# Nanobody design against the flagellar basal body rod protein FlgB

Target, FlgB from Undibacterium: MTHNLQSVTTATVGLALDAATLRHQAIANNIANVNTEGYVPVQINFASYMEQLEQLSAPTQGKGSQKHSIGQLELEPVFDVNGNPAKVSLDTEVAAMAHNTVQYQALIKALNRHYAIMSSAVTDGKK

Starting nanobody, numbered sequentially along the chain: QVQLQESGGGLVQPGGSLRLSCAASGSDDPIIEMGWYRQTPGNQRELVATISSGGRLNYADSLKGRFTISRENAENTVYLQMNSLKPEDTAIYYCKYILQTASFTLMEYWGQGTQVTVSS

This is the structural model for those sequences.
Amino acid sequence: MTHNLQSVTTATVGLALDAATLRHQAIANNIANVNTEGYVPVQINFASYMEQLEQLSAPTQGKGSQKHSIGQLELEPVFDVNGNPAKVSLDTEVAAMAHNTVQYQALIKALNRHYAIMSSAVTDGKK
Amino acid sequence: QVQLQESGGGLVQPGGSLRLSCAASGSDDPIIEMGWYRQTPGNQRELVATISSGGRLNYADSLKGRFTISRENAENTVYLQMNSLKPEDTAIYYCKYILQTASFTLMEYWGQGTQVTVSS
Repeated sequence: MTHNLQSVTTATVGLALDAATLRHQAIANNIANVNTEGYVPVQINFASYMEQLEQLSAPTQGKGSQKHSIGQLELEPVFDVNGNPAKVSLDTEVAAMAHNTVQYQALIKALNRHYAIMSSAVTDGKK
Repeated sequence: QVQLQESGGGLVQPGGSLRLSCAASGSDDPIIEMGWYRQTPGNQRELVATISSGGRLNYADSLKGRFTISRENAENTVYLQMNSLKPEDTAIYYCKYILQTASFTLMEYWGQGTQVTVSS
């Protein structure tokens, strides 16, 4: 019987993929609202991501993660040093979207390679 | 239409206390954050304190210990308790709410402001 090492690794990459997906949506929304009066730009809440990552990295402990929220990952408003909503810079957001896309593709490739390795090991292990 | 109404401002002597309140109406959108800001003539509006929907507090460093933000669970109301008031606290105090109006859209709304004057 295989340990849950495969599921912990897969869950960790899965969380990173979820974060990248959510970040893409946040950036797209910031770009779409660059000229919207009263809009507050959004980003992934880093603390919520780290909390979820720690829960996945503790194989003997399930910290009763909140179940119902679409966001085990949370969004947060982005403020400047004066407490005002940060000004959306289109150039910065577009660059962030491109960077996030590259990270997403790298994560997908890593996950596919992981499954290919695991699948090969199981096949060799006999039916 | 979202409407914010501040109250509780006024004239107070140095060392005195005031409690500001701000009530929101006109929307069922989830509240992400509530806060207080202040502005003196010729200056930008500055942060005083915020409280998130999850209860996380944030204060301007210079005001920590004298001002306390809180909210009423049963109402869309945020409070600012101001103690040990100094003449430099004289300003127009504004409340601000951040509401989630769509899945990834946060919008800020401001009150009309309430004057706080600290003088002997």

All structures and effects here come from a prediction model rather than measurement, and real binding may differ.

1. The first variant carries S103D and L106W in CDR3, and predicted affinity falls sharply. In the parent, here the starting design, Ser103 only grazes target Leu75, while Leu106 makes a backbone hydrogen bond with target Val40 and rests against Val42 and Pro77. The model cannot place the variant reliably. A bulky indole or a new charge beside these nonpolar residues could be responsible.

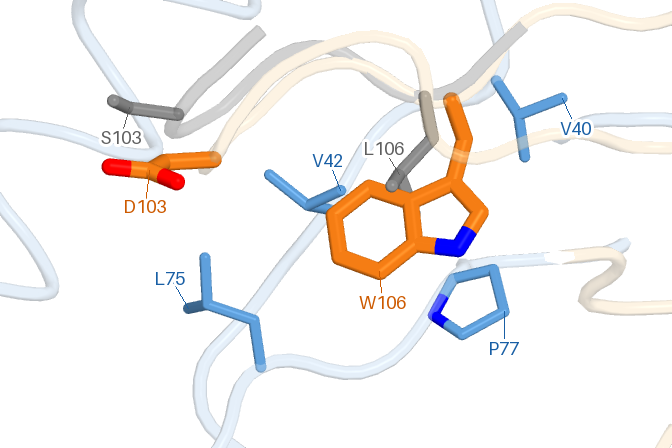
L106W and S103D near target Val40, Val42, Leu75 and Pro77, with old side chains gray, new ones orange and target residues blue. These views use one predicted model apiece and draw its polar contacts as dashes; the text goes by what most predictions agree on, which may be fewer bonds.

2. E33K in CDR1 and E108Q in CDR3 are together predicted to impair binding. The parent's Glu33 lies against target Phe79, and its Glu108 pairs backbones with target Gly38 while touching Val40 and Pro85. Both swaps remove a negative charge, but with the variant's position uncertain, contacts cannot explain the loss.

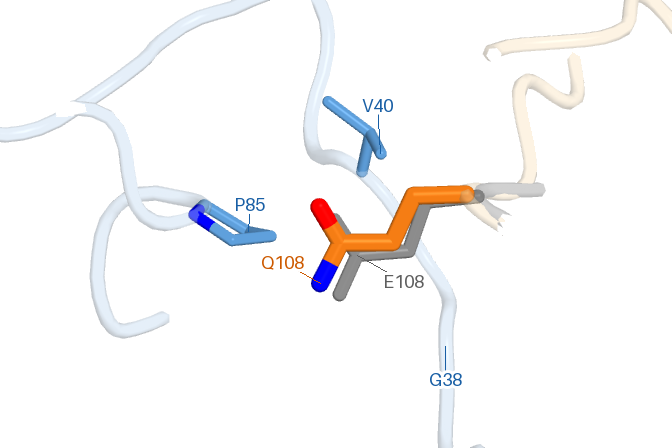
E108Q beside target Gly38, Val40 and Pro85.

3. With I98V and T105E, both in CDR3, predicted affinity decreases greatly. Ile98 normally sits against target Val40 and Phe79, and Thr105 hydrogen-bonds to target Asn29 beside Tyr39. No dependable binding mode emerges. Valine may leave a gap, and glutamate may be too long to replace threonine.

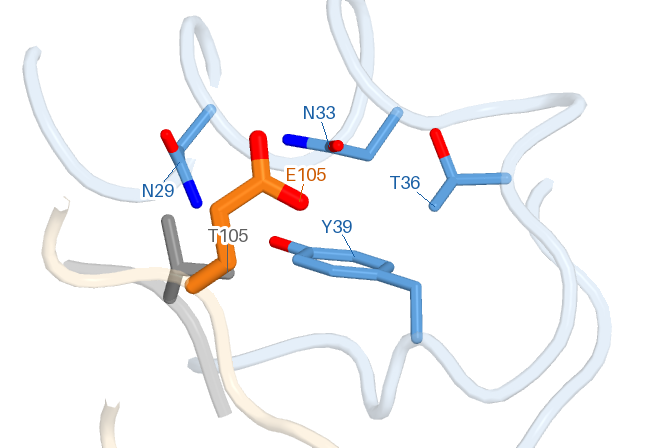
T105E, overlaid on the parent's pose, near target Asn29, Thr36 and Tyr39.

4. Pairing E33F with T105Y is predicted to impair binding severely, and the variant finds no clear place on the target. Phenylalanine could in principle suit target Phe79, but tyrosine carries its hydroxyl much farther out than threonine and may forfeit the bond to target Asn29.

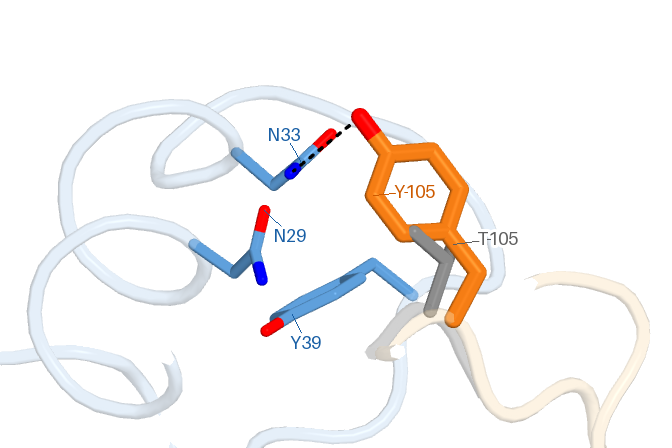
T105Y near target Asn29, Asn33 and Tyr39.

5. Predicted affinity falls steeply with the CDR3 swaps K96N and L106V. Lys96 only brushes target Phe79 and Gly83, whereas Leu106 is well engaged with the target's Val42 and Pro77. Valine branches next to the backbone and might fit differently there, though the modelled complex is too uncertain to tell.

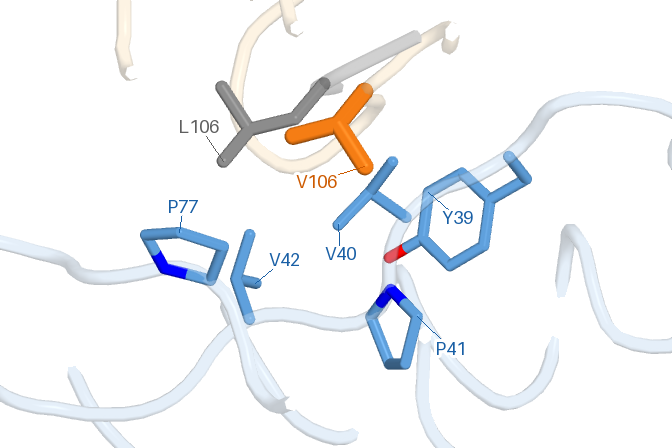
L106V, overlaid on the parent's pose, near target Val40, Val42 and Pro77.

6. T101V and F104L, both in CDR3, are predicted to improve binding. Position 101 has no lasting target contact before or after. Leu104 keeps phenylalanine's contacts with target Gln25, Asn29 and Leu75, including the backbone hydrogen bond to Asn29, but no longer reaches Leu22. The binder's framework Tyr37 also loses its packing against target Gly83. These losses do not explain the gain, although leucine may sit more easily against the target helix. This variant becomes the parent.

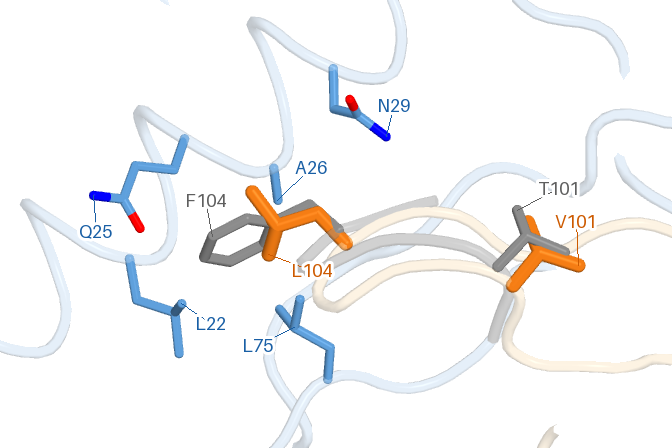
F104L and T101V, with target Leu22, Gln25, Asn29 and Leu75.

7. Combining I32L in CDR1 with I98T and S103N brings a large decrease in predicted affinity. In the parent, Ile32 touches target Pro77, Ile98 covers target Val40 and Phe79, and Ser103 is peripheral. The variant cannot be positioned with confidence. A polar threonine on that nonpolar patch is one plausible cause.

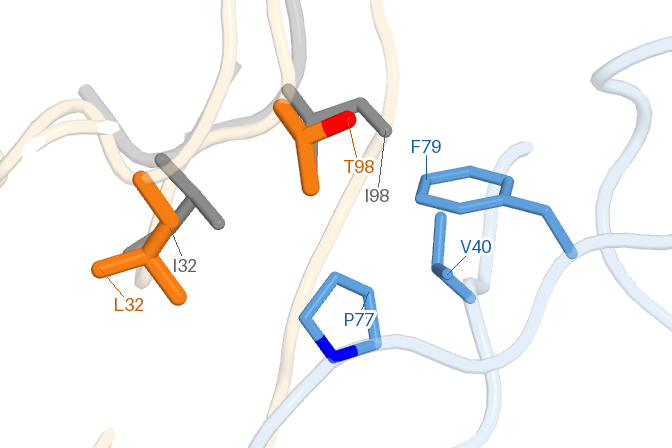
I98T and I32L near target Val40, Pro77 and Phe79.

8. For E33V with E108L, predicted affinity falls a long way. Hydrophobic side chains replace the glutamates facing target Phe79 and the target's Gly38, Val40 and Pro85. That looks chemically reasonable, yet the model offers no trustworthy complex, and the cause stays open.

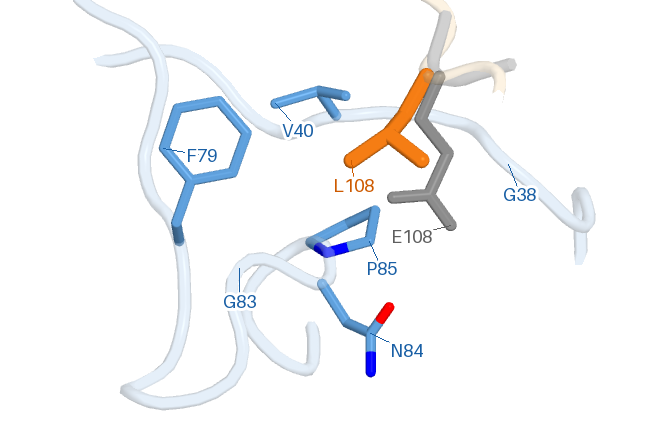
E108L near target Gly38, Val40, Phe79 and Pro85.

9. I32M and L106E are predicted to impair binding heavily, leaving the binding mode unresolved. The parent's Ile32 meets target Pro77, and its Leu106 lies across target Val40, Val42 and Pro77. A carboxylate in that greasy spot would probably shed water without finding a polar partner.

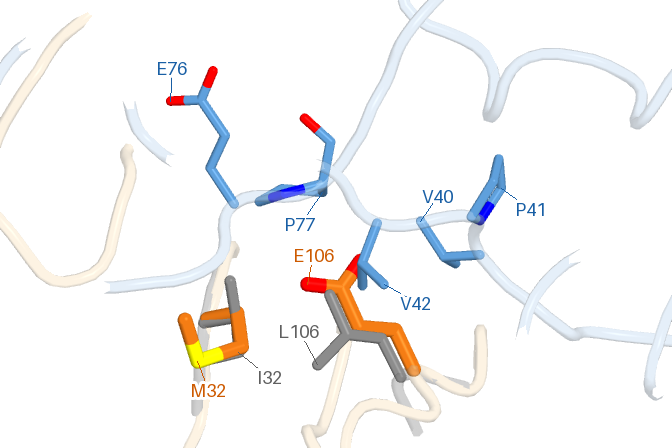
L106E and I32M, overlaid on the parent's pose, near target Val40, Val42 and Pro77.

10. Predicted affinity decreases sharply with T105S and E108L. Serine keeps a hydroxyl that could bond to target Asn29 but lacks threonine's methyl, which may help it settle against target Tyr39. Leucine again replaces the glutamate beside target Gly38. Without a reliable structure, neither swap can be singled out.

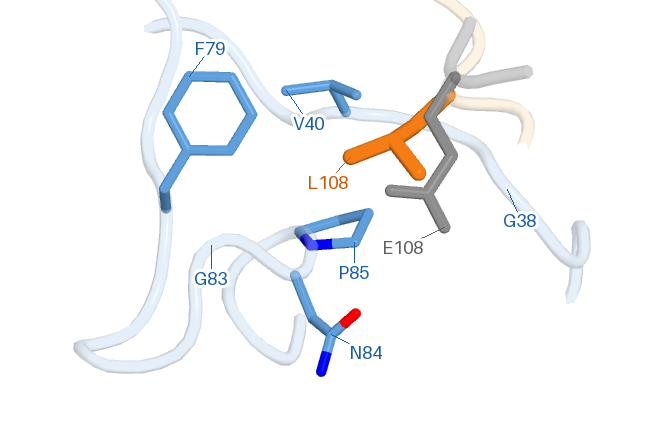
E108L beside target Gly38, Val40 and Pro85.

11. The next variant combines E33H, S103R and L106A, and predicted affinity rises. His33 takes over the contact with target Phe79, perhaps helped by its ring. Arg103 reaches farther than serine, lightly touching target Leu22 and Leu73 as well as Leu75. Ala106 keeps the backbone bond and contact with target Val40 but gives up Val42 and Pro77, while the binder's Tyr37 regains its packing against target Gly83. Any of the swaps could contribute, and all three pass into the new parent.

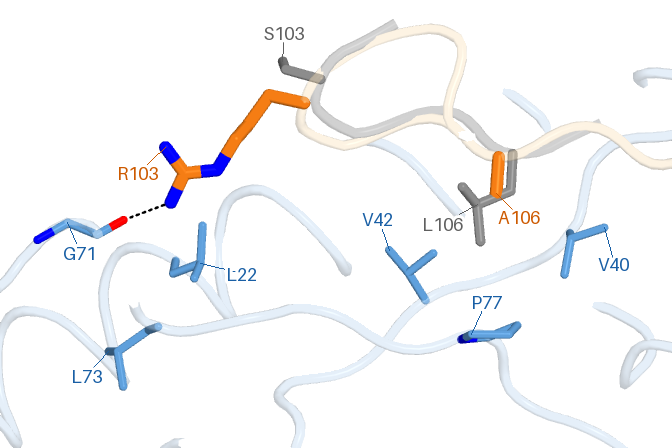
L106A and S103R near target Leu22, Val40, Val42, Leu73 and Pro77.

12. With K96R and the reversion A106L, predicted affinity increases. Where lysine only skimmed target Phe79, Gly83 and Pro85, Arg96 hydrogen-bonds to the Gly83 backbone. Leu106 recovers target Val42 and Pro77, and the binder's Arg103 now bonds to target Gln25. Both fuller packing and the added hydrogen bonds may help. This variant is the parent from here.

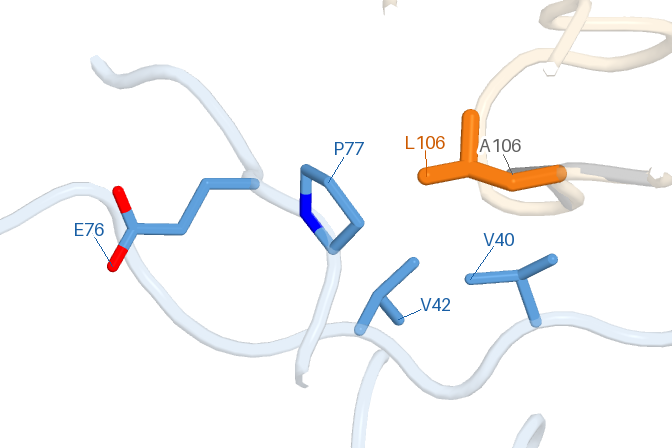
A106L against target Val40, Val42 and Pro77.

13. I98L, T105N and M107F, all in CDR3, make predicted affinity fall steeply. Leu98 adds target Pro77 to its contacts, and Phe107 touches target Thr36, Gly38 and Tyr39 as methionine did. Asn105 still bonds to target Asn29 but leaves Tyr39. Elsewhere, the bonds from Arg96 to target Gly83 and from Arg103 to target Gln25 disappear, suggesting that the swaps unsettle the wider loop.

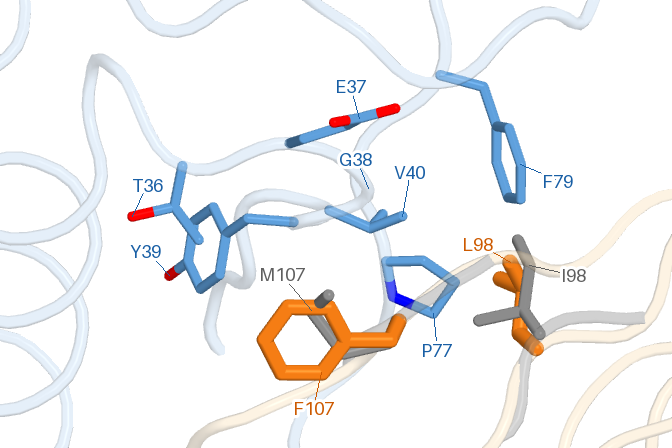
M107F and I98L near target Thr36, Gly38, Tyr39, Val40, Pro77 and Phe79.

14. A variant with I98P, L104I and L106V is predicted to impair binding greatly. The swaps alter the residues facing the target's Val40 and Phe79, its helix at Gln25 and Asn29, and its Val42 and Pro77. No credible pose results. Proline and the two beta-branched side chains all restrict the backbone and may distort CDR3.

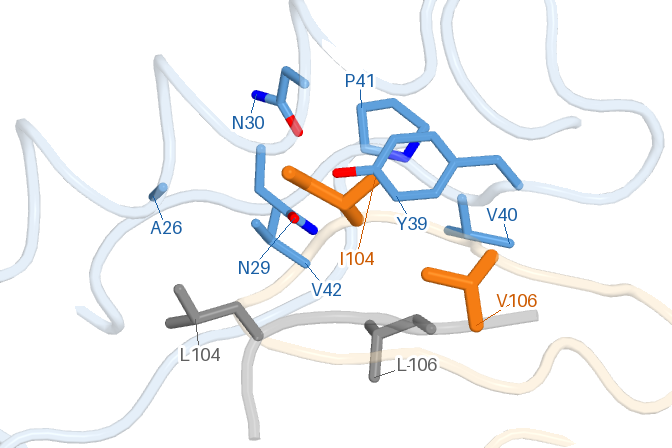
L106V and L104I, overlaid on the parent's pose, near target Asn29, Val40 and Val42.

15. R103T, L104S and L106F give a large decrease in predicted affinity. Phe106 keeps leucine's contacts, but Thr103 loses the bond to target Gln25. Ser104 gives up the packing and backbone bond at the helix, merely brushing target Val42 and Leu75. The binder's Thr105 also loses its bond to target Asn29, and its Glu108 leaves target Pro85. The loop appears to have let go of the helix, possibly because serine is too small to anchor it.

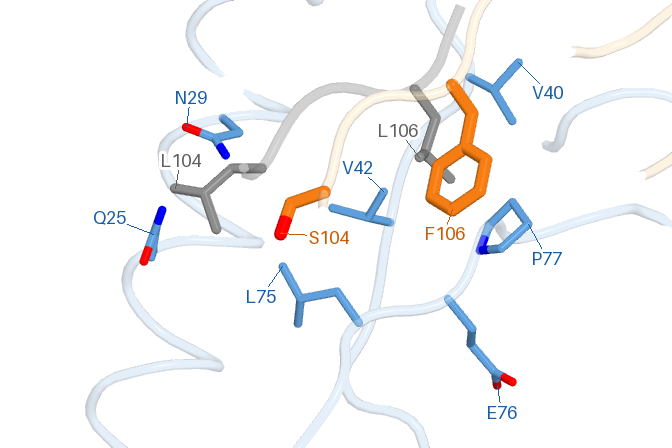
L106F and L104S near target Gln25, Asn29, Val42, Leu75 and Pro77.

16. Predicted affinity falls far with L104R and E108D. Arg104 keeps the backbone bond to target Asn29, though not the packing against it, and bonds to target Gln25 while Arg103 loses that partner. The shorter Asp108 retains its backbone bond to target Gly38 and touches Val40, but no longer rests against Gly38 or Pro85. The new hydrogen bond thus seems only to replace an old one, while packing thins.

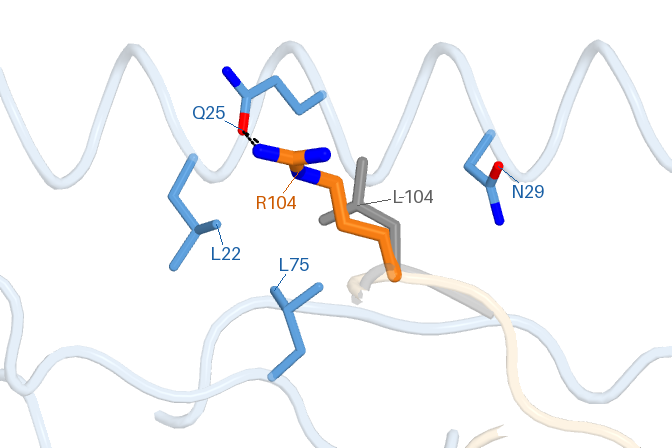
L104R among target Leu22, Gln25, Asn29 and Leu75.

17. R96A with E108L leaves predicted affinity about the same, and the parent is kept. Ala96 loses the bond to target Gly83. Leu108 keeps the backbone bond to target Gly38 and the Pro85 contact but loses packing against Gly38 and Val40, while the binder's His33 and Ile98 pick up target Pro77. Gains may offset losses. Neither Arg96 nor Glu108 looks essential here, so the earlier declines involving E108L may reflect its companion swaps or the different parent.

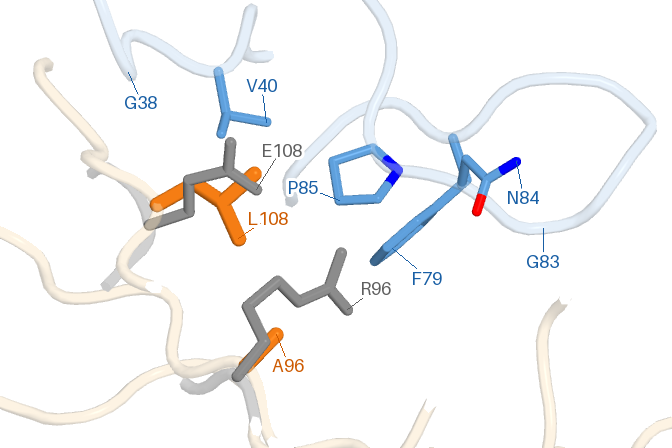
E108L and R96A near target Gly38, Val40, Gly83 and Pro85.

18. I32V and R103I are predicted to impair binding. Val32 loses isoleucine's faint touch on target Pro77. Ile103 cannot hydrogen-bond to target Gln25 and only grazes Leu75. The missing bond is the likelier cause, though the swaps are not tested separately.

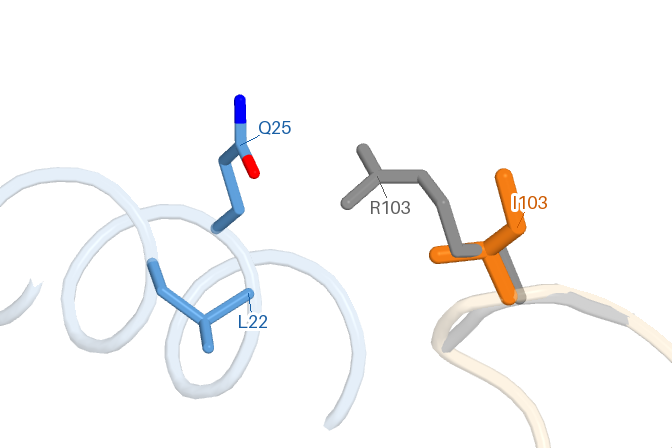
R103I near target Leu22 and Gln25.

The best design overall is variant 12, which carries E33H, K96R, T101V, S103R and F104L. Its interface is modelled with confidence, and its predicted affinity is far above that of the start.

Final nanobody: QVQLQESGGGLVQPGGSLRLSCAASGSDDPIIHMGWYRQTPGNQRELVATISSGGRLNYADSLKGRFTISRENAENTVYLQMNSLKPEDTAIYYCRYILQVARLTLMEYWGQGTQVTVSS

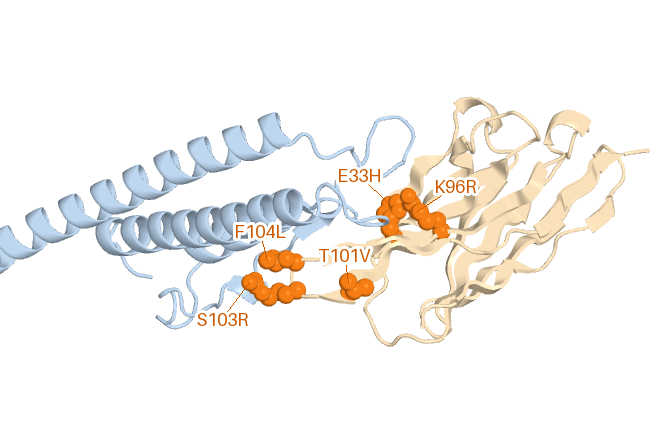
The final complex, with the target pale blue, the binder pale orange and side chains that differ from the start as orange spheres.

The predictions favor a CDR3 whose backbone hydrogen-bonds to target Asn29, Val40 and Gly38 through positions 104, 106 and 108. Along this stretch they favor leucine at 104 against the target's helix and Leu75, threonine at 105 for target Asn29 and Tyr39, and leucine at 106 across target Val40, Val42 and Pro77, where alanine is also tolerated. Met107 covers target Thr36, Gly38 and Tyr39, and position 108 can take glutamate or, in one setting, leucine.

Around that core, the preferred arrangement has Ile98 on target Val40 and Phe79, His33 on Phe79, and Arg103 reaching target Gln25. Framework Tyr37 and Arg96 bond to the backbone of target Gly83, though the arginine appears dispensable.

The predictions argue against replacing Ile98 or Thr105, against serine, arginine or isoleucine at 104, and against charged, aromatic or beta-branched residues at 106. Every variant changes several positions at once, so these preferences are inferred from combinations.